Variants of an antibody Fv against a Thermoproteus Lrp/AsnC regulator

The starting design is an antibody Fv modelled on an Lrp/AsnC family transcriptional regulator from Thermoproteus. All structures and binding outcomes here are computed predictions, and none comes from an assay.

Target sequence: MEVLILVSHLGWPDEVSSYISKAPGVSEVYSSQSGYIVARARVESPSDLRELLSFVRRCRGVLRVEYMVARRPDGRQRP

Starting design: VH: QVQLQESGPGLVKPSETLSLTCTVSGFSASRYGIHWVRQAPGKGLEWLGVIWADRSTDYNTPFTSRLTISVDTSKNQFSLKLSSVTAADTAVYYCARISFLALDHWGQGTLVTVSS VL: EIVLTQSPDFQSVTPKEKVTITCRASQSVDDYLHWYQQKPDQSPKLLIKHASTLQSGIPSRFSGSGSGTDFTLTINSLEAEDAATYYCQQSYSDPYTFGQGTKLEIK

Computed backbone of the complex, before any changes:
């Protein structure tokens, strides 16, 4: 299951990005000067997602963590 | 089932390079990083270094000039090389999987003795 | 470098009693503090992650508490199989140091 994680932070994008990139299943981390970071992750279960979100929320300087589950419009998926 | 297994020579001569392999199964080396930790006989745990899921590495300060940690994700294998060994490098060497910063699974350890 | 100091170094304990082991960090590690058990001739095993979260498969008599610099591992109603050496480890910053260990023996 692919997820996009939106992270707002106190202005330490490099430190927050480095922290997030160390989590299992995180493939890409994007940051901007606007105070947001977007991470792409593959999680294997809902409990993996909860643990990933908890991990991101533990990062110093992180304020809010939101996520979106990525799904194909036609409903067809390959494993 | 997550498993890690250290392997390498049990005896290394002083001044030579200690080379170890950590072979993993039940997870992908492309998804998880590992720490290398050693334990001298009768002593505590000493952190050596880490390779993260993003393949970046950090080394403990005393080892920065002698230690290399790497991964071959196609073989599900991590490697440790420690150059210029002395008797002080005699220890049991462990690899341990990182899951959200905790070491949730450990290998059985391999004893390396540095002796002439 | 963050130094972790455990107390006590050694404790001889009676079964079914409560055991408390402390770990003090030389600077704040937030909740990035983990506890491991190492039985004789075995590899370490994760007990508690992130100060207070019990690892799956670990008996509920183990618990962890604390944040910042002061951390506690508690064994509620000690069992004979709990005779081991216990280590704290911080994952806040490199080098990712271990405490010196606390050895528990059964009286």
């Amino acid at each position: 299951m692919e997820v996009l994680i939106l992270v707002s932070h106190l202005g330490w994008p490099d430190e927050v990005s480095s922290y997030i990139s160390k989590a299992p299943g995180v493939s890409e981390v994007y940051s901007s000067q606007s105070g947001y970071i977007v991470a792409r992750a593959r999680v294997e279960s809902p409990s993996d997602l909860r643990e990933l979100l908890s991990f991101v929320r533990r990062c110093r300087g992180v304020l809010r963590v939101e996520y979106m589950v990525a799904r194909r419009p036609d409903g067809r998926q390959r494993p | 089932q997550v498993q890690l297994q250290e392997s390498g020579p049990g005896l290394v001569k002083p001044s030579e390079t200690l080379s170890l392999t950590c072979t993993v199964s039940g997870f992908s080396a492309s998804r998880y990083g590992i720490h290398w930790v050693r334990q001298a006989p009768g002593k505590g745990l000493e952190w050596l270094g880490v390779i993260w899921a993003d393949r970046s590495t950090d080394y403990n300060t005393p080892f920065t000039s002698r230690l290399t940690i790497s991964v071959d994700t196609s073989k599900n294998q991590f490697s440790l090389k420690l150059s210029s060994v002395t008797a002080a490098d005699t220890a049991v060497y462990y690899c341990a999987r990182i899951s959200f910063l905790a070491l949730d699974h450990w290998g059985q350890g391999t004893l390396v003795t540095v002796s002439s | 470098e963050i130094v972790l100091t455990q107390s006590p170094d050694f404790q001889s304990v009676t079964p079914k009693e409560k055991v408390t082991i402390t770990c003090r960090a030389s600077q704040s590690v937030d909740d990035y503090l983990h506890w491991y058990q190492q039985k004789p001739d075995q590899s370490p095993k994760l007990l508690i992650k992130h100060a207070s979260t019990l690892q799956s498969g670990i008996p509920s008599r183990f618990s962890g508490s604390g944040s910042g610099t002061d951390f506690t591992l508690t064994i509620n109603s000690l069992e004979a199989e709990d005779a081991a050496t216990y280590y704290c480890q911080q994952s806040y910053s490199d080098p990712y140091t271990f405490g010196q260990g606390t050895k528990l023996e059964i009286k």

Residues are numbered sequentially along each chain, and binder residues are labelled heavy or light. In CDR-H3, heavy F100 lies against target A23, P24, E51, L52 and F55, a largely nonpolar patch, and heavy L101 also meets target F55. In CDR-H1, heavy R31 runs along target P24, G25 and E44 and hydrogen bonds to the backbone of target R42, while heavy Y32 rests on target P24. In CDR-H2, heavy W52 covers target K22 and heavy D54 hydrogen bonds to target S21.

Light D31, Y32 and H50 gather around target R58, with the aspartate forming a salt bridge. Light K49, a framework residue, pairs with target E51, and light Y92 hydrogen bonds to target R60. Each step is made from the best design so far, called the reference, and compared with it.

Step 1 changes R to M at heavy position 31 and W to E at heavy position 52. With these changes, the binder is predicted to grip the target far worse. No reliable pose emerges, so any explanation is an inference. Methionine lacks arginine's hydrogen-bonding group, and glutamate offers target K22 an opposite charge but takes away the broad ring it lay against.

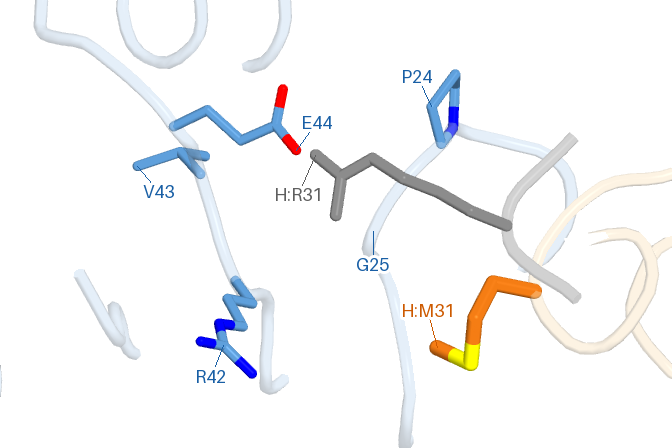
R to M at heavy 31, laid onto the reference pose near target P24, G25, R42 and E44, with the old side chain gray, the new one orange and target residues blue. Throughout, dashed lines are the polar contacts of just the one model drawn; the text goes by what most predictions agree on, which may be fewer bonds.

Step 2 changes F to M at heavy position 100 and Y to F at light position 32. Introducing them sharply decreases predicted affinity, and the variant cannot be placed with confidence. A flexible chain replaces the ring on the nonpolar patch, and light 32, which hydrogen bonded to the backbone of target R58, loses its hydroxyl. Either could contribute.

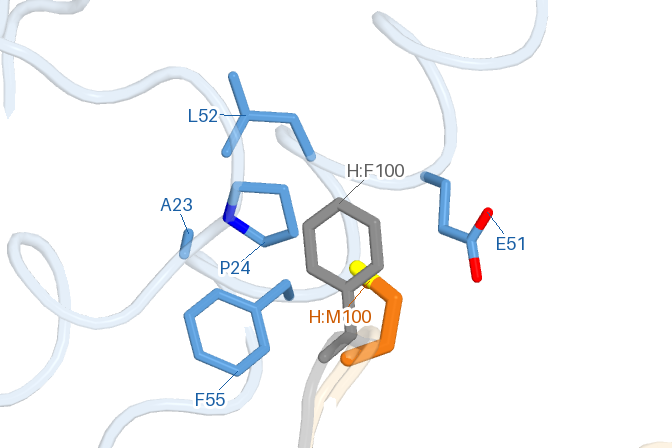
F to M at heavy 100, laid onto the reference pose among target A23, P24, E51, L52 and F55.

Step 3 changes R to N at heavy position 31 and Y to D at heavy position 32. Under this variant, binding is expected to be strongly disfavoured. The pose is uncertain, but these short polar side chains probably cannot reproduce arginine's reach to target R42 or tyrosine's cover over target P24.

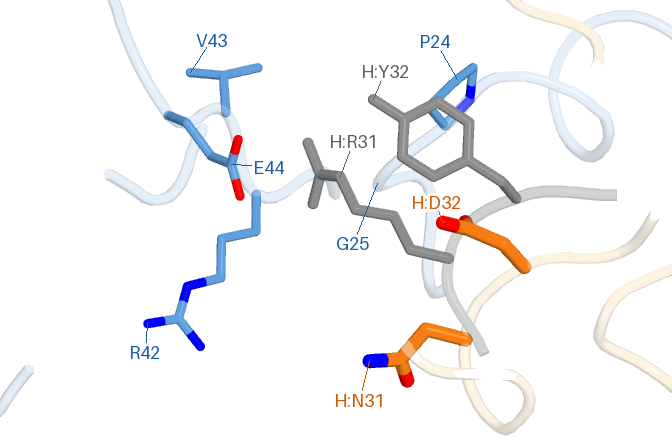
R to N at heavy 31 and Y to D at heavy 32, laid onto the reference pose near target P24, G25, R42 and E44.

Step 4 changes I to D at heavy position 98, in CDR-H3. Against the reference, this variant wins on predicted affinity by a wide margin and becomes the new reference. Isoleucine had no consistent target contact, and aspartate only grazes target K22 and P24. Elsewhere, light Y32 gains a hydrogen bond to target Y19, and heavy R31 comes off target P24. The direct contacts hardly explain so large a gain; a smaller side chain may let the loop settle differently.

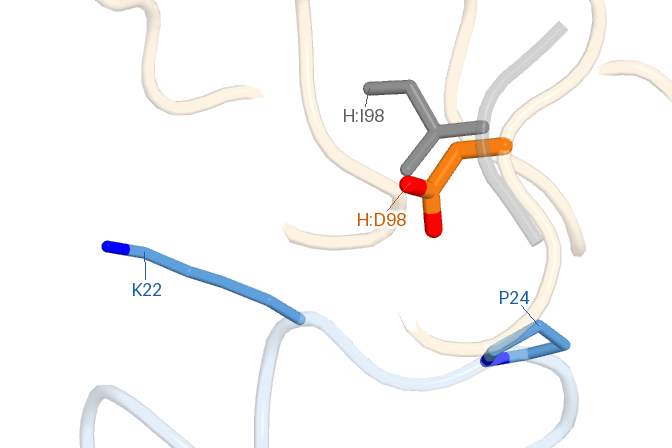
I to D at heavy 98, with target K22 and P24.

Step 5 changes D to L at heavy position 98 and H to K at light position 50. With this pair, the modelled grip is far worse, and no dependable pose is found. Leucine restores isoleucine's bulk, while lysine puts a positive charge where histidine lay against target R58. Crowding and repulsion are both plausible.

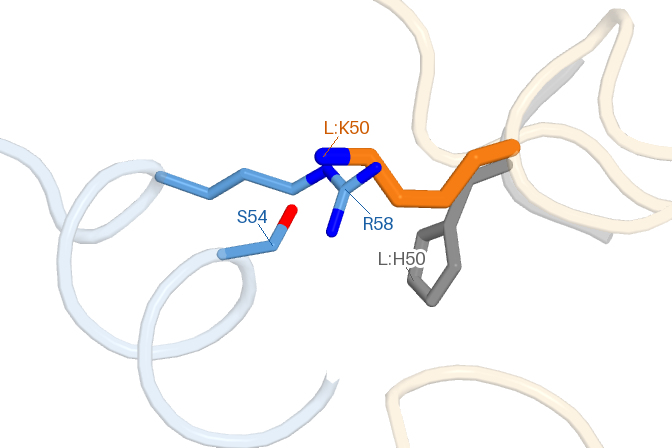
H to K at light 50, laid onto the reference pose beside target S54 and R58.

Step 6 changes the heavy chain from R to D at position 31, W to Y at 52, A to S at 53 and R to G at 55. Introducing this set decreases predicted affinity. Heavy D31 forms a salt bridge with target R42 but gives up hydrogen bonds to the backbone of target G25 and R42. Heavy Y52 still covers target K22, heavy 53 and 55 remain at or beyond the edge of contact, and light Y92 loses its bond to target R60. The new charge pair apparently does not repay the losses.

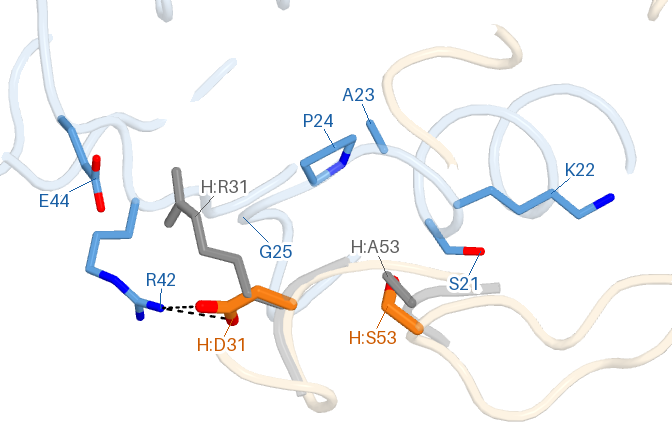
R to D at heavy 31 and A to S at heavy 53, with target S21 to G25, R42 and E44.

Step 7 changes R to T at heavy position 31, D to W at heavy 54, S to L at heavy 99 and K to R at light 49. Under this variant, the interaction is predicted to be disfavoured. Heavy W54 spreads over target S21, V26 and S27, heavy L101 reaches target K22, heavy L99 skims target P24, and light R49 keeps the bridge to target E51. However, heavy T31 merely rests on target P24, and the hydrogen bonds from heavy 31 and 54 disappear, which may outweigh the added packing.

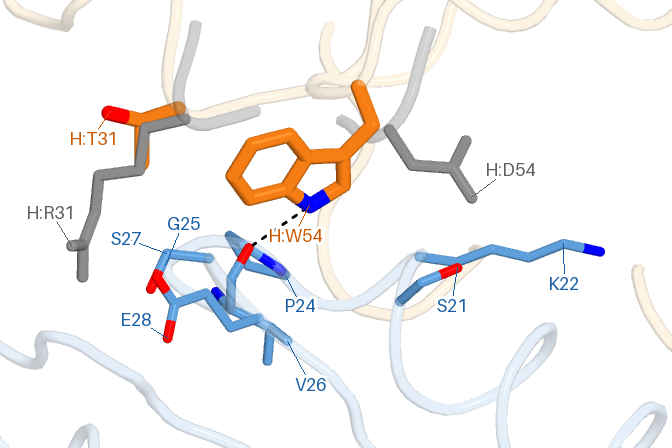
R to T at heavy 31 and D to W at heavy 54, with target S21, P24, G25, V26 and S27.

Step 8 changes F to L at heavy position 100 and K to W at light position 49. Against the reference, the variant loses heavily on computed affinity. Leucine stays on the nonpolar patch but no longer reaches target L52, and tryptophan cannot keep the salt bridge to target E51. Heavy R31 also loses its bond to target G25, and heavy D54 leaves target S21. A new hydrogen bond from light H50 to target R58 seems insufficient compensation.

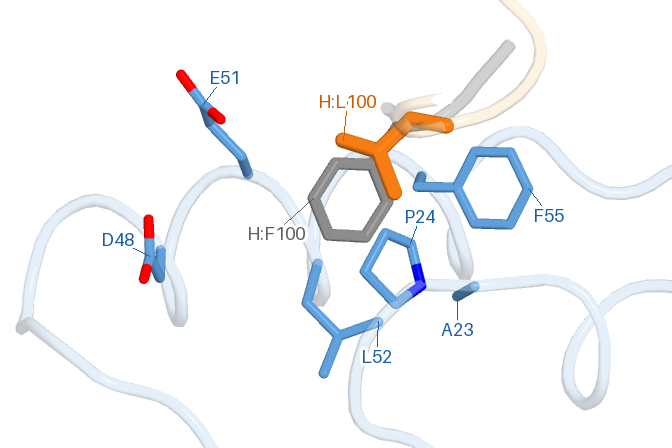
F to L at heavy 100, with target A23, P24, E51, L52 and F55.

Step 9 changes A to P at heavy position 53 and D to W at light position 31. With both, the binder is predicted to grip better, and it becomes the reference. Proline, like alanine, only brushes target S21 and K22, while tryptophan trades the salt bridge with target R58 for packing against it. Heavy D54 loses its hold on target S21, and light Y32 its packing against target R58. Proline may stiffen CDR-H2, and an indole ring suits an arginine neighbour, but neither effect is isolated.

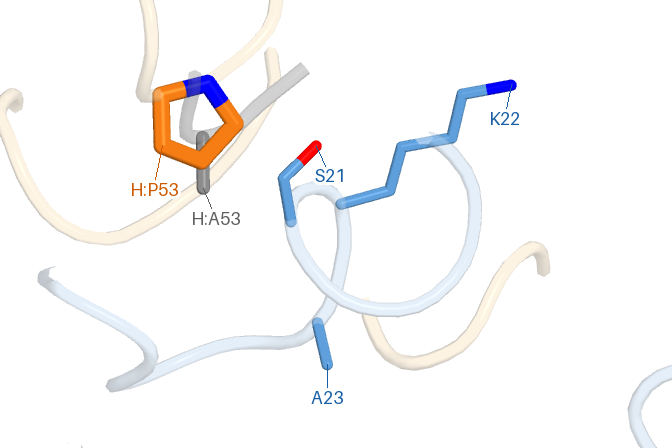
A to P at heavy 53, with target S21, K22 and A23.

Step 10 changes D to T at heavy position 54. Introducing it leaves predicted affinity about the same, so the reference stands. Aspartate was only just touching target S21, and threonine is similarly loose against target S21 and S27. Heavy R31 gains contact with target E44, and heavy L101 and light Y96 with target K22, without evident benefit.

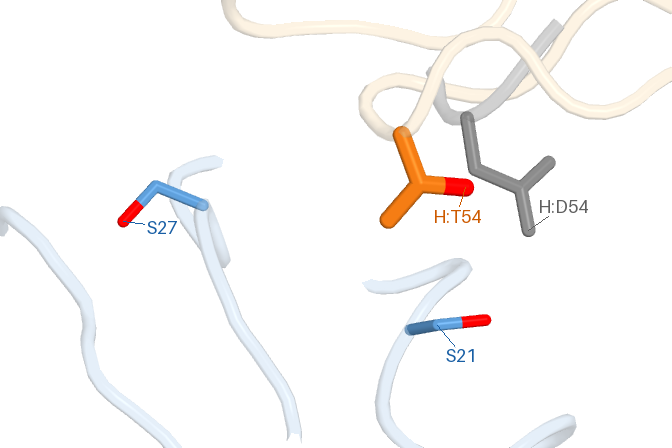
D to T at heavy 54, with target S21 and S27.

Step 11 changes F to T at heavy position 100 and L to F at heavy position 101. Under this variant, modelled binding is strongly disfavoured, with no trustworthy pose. Threonine is probably too small and polar for the patch around target L52 and F55, and a ring placed one position along does not appear to substitute.

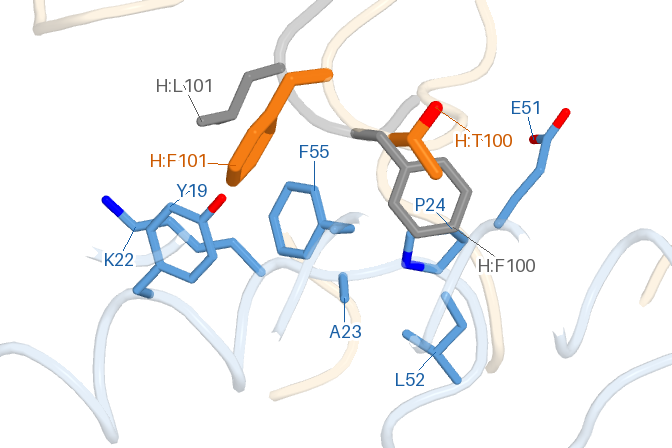
F to T at heavy 100 and L to F at heavy 101, with target Y19, P24, L52 and F55.

Step 12 changes D to V at heavy position 98 and Y to P at light position 32. Against the reference, the variant roughly ties on predicted affinity and is not kept. Neither new residue makes a lasting target contact, so tyrosine's hydrogen bond and packing with target Y19 go. Light W31 now meets target Y19, perhaps compensating, while heavy R31 and P53 gain contact with target E44 and K22 respectively. The tie suggests that heavy 98 need not be charged, since valine and aspartate share mainly a smaller size than isoleucine or leucine.

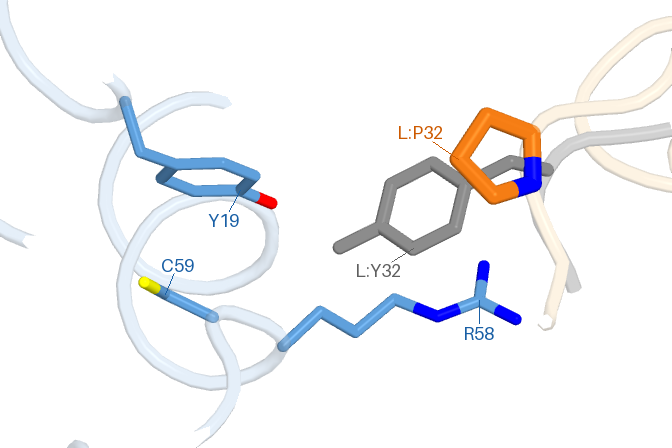
Y to P at light 32, with target Y19, R58 and C59.

Step 13 changes W to S at heavy position 52, L to F at heavy 101, Y to R at light 32 and Y to W at light 92. Introducing these lowers the computed affinity. Heavy S52 no longer reaches target K22, and light R32 and W92 only skim target Y19 and R60, where the tyrosines made hydrogen bonds. Heavy F101 and light W31 both lie against target Y19 and F55, but that extra aromatic contact apparently falls short of what is lost.

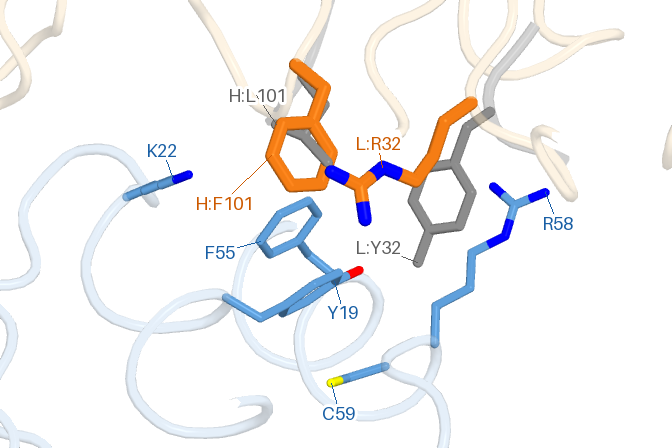
L to F at heavy 101 and Y to R at light 32, with target Y19, K22, F55 and R58.

Step 14 changes R to T at heavy position 31, D to E at heavy 54, F to I at heavy 100 and Y to W at light 96. With this set, the expected grip is far worse, and the pose is unresolved. Heavy 54 and light 96 had only marginal contacts, so the lost arginine and phenylalanine are the likelier causes, though the changes cannot be separated.

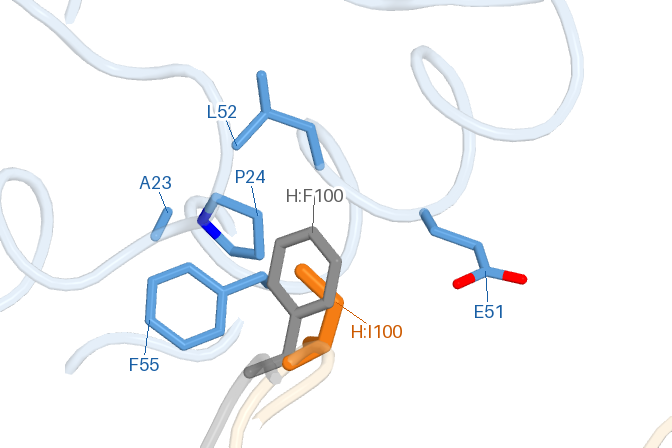
F to I at heavy 100, with target A23, P24, E51, L52 and F55.

Step 15 changes L to K at heavy position 101. Under this variant, the interaction is predicted to be disfavoured. Lysine lies against target F55 as leucine did, so the contacts alone do not explain the drop. A likely cost is partly burying a charged group where a nonpolar side chain sat.

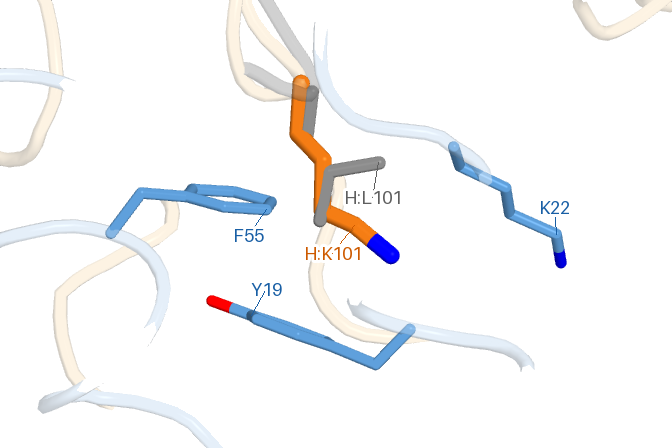
L to K at heavy 101, with target Y19, K22 and F55.

Step 16 changes W to M at light position 31. Against the reference, the variant about ties on modelled affinity and is set aside. Methionine takes over tryptophan's packing against target R58, suggesting that this contact does not require an aromatic ring.

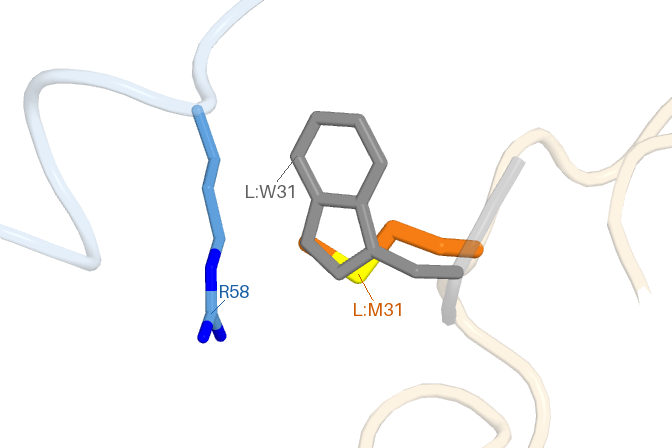
W to M at light 31, with target R58.

Step 17 changes Y to A at light position 92, in CDR-L3. With alanine, the predicted grip is about the same, and the reference stays. The hydrogen bond to target R60 disappears, but light D30 forms a salt bridge with that arginine, which may balance the loss.

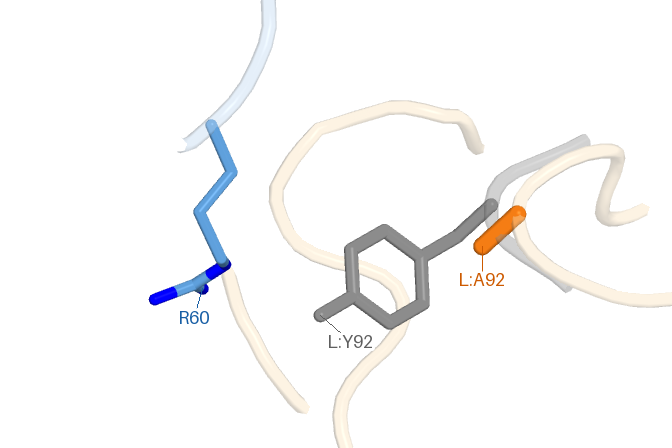
Y to A at light 92, with target R60.

Step 18 changes D to T at heavy position 54, S to N at heavy 99, W to D at light 31 and Y to H at light 92. Introducing them increases predicted affinity, and the variant becomes the reference. Heavy T54 settles against target S21, V26 and S27, while heavy N99, like serine, only grazes target P24. Light D31 restores the salt bridge to target R58, and light H92 lets go of target R60, which pairs with light D30. Heavy R31 and L101 gain contact with target E44 and K22 respectively, and light K49 loses its bridge to target E51. Heavy T54 alone tied in step 10, so the gain appears to need at least one of the other changes.

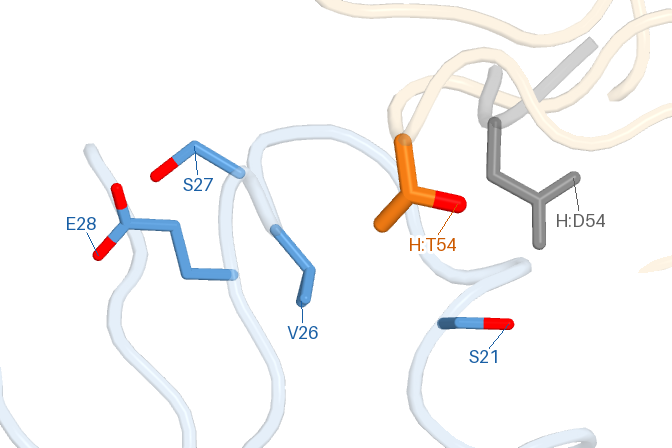
D to T at heavy 54, with target S21, V26, S27 and E28.

The best design overall is the step 18 variant, predicted to bind far better than the start and with a confidently modelled interface. It carries heavy P53, T54, D98 and N99 and light H92, with light 31 back at its starting aspartate.

Final design: VH: QVQLQESGPGLVKPSETLSLTCTVSGFSASRYGIHWVRQAPGKGLEWLGVIWPTRSTDYNTPFTSRLTISVDTSKNQFSLKLSSVTAADTAVYYCARDNFLALDHWGQGTLVTVSS VL: EIVLTQSPDFQSVTPKEKVTITCRASQSVDDYLHWYQQKPDQSPKLLIKHASTLQSGIPSRFSGSGSGTDFTLTINSLEAEDAATYYCQQSHSDPYTFGQGTKLEIK

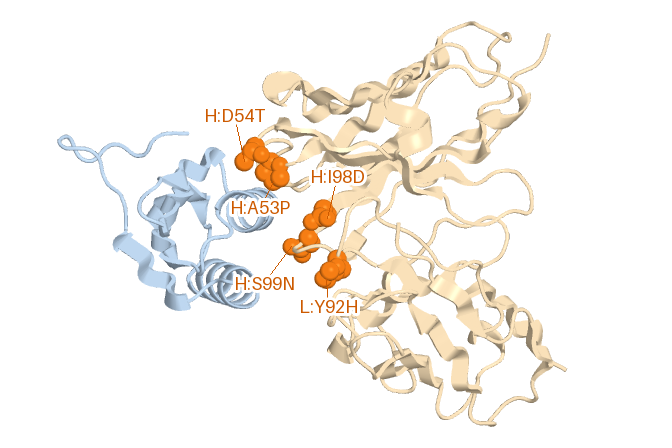
The whole final complex, with the target pale blue, the binder pale orange and side chains that differ from the start as orange spheres.

The predictions favour a nonpolar centre, with phenylalanine at heavy 100 spanning target A23, P24, E51, L52 and F55, and leucine at heavy 101 beside target F55. Around it they favour arginine at heavy 31, reaching the target backbone and target E44, and aromatic rings at heavy 32 and 52 over target P24 and K22. Every variant replacing one of these residues ranks lower, although only heavy 101 is changed alone. At heavy 98 a compact side chain appears preferable, with aspartate the best supported.

The rim is more permissive. The best design has proline and threonine at heavy 53 and 54 near target K22 and S21, aspartates at light 30 and 31 facing target R60 and R58, and tyrosines at light 32 and 96 bonding to target Y19 and K22. Yet light 31 also accepts tryptophan or methionine, and light 92 can do without its tyrosine. The predictions argue against losing the ring at heavy 100, placing lysine at heavy 101, using isoleucine or leucine at heavy 98, and trading away heavy R31 or W52 for extra contact elsewhere.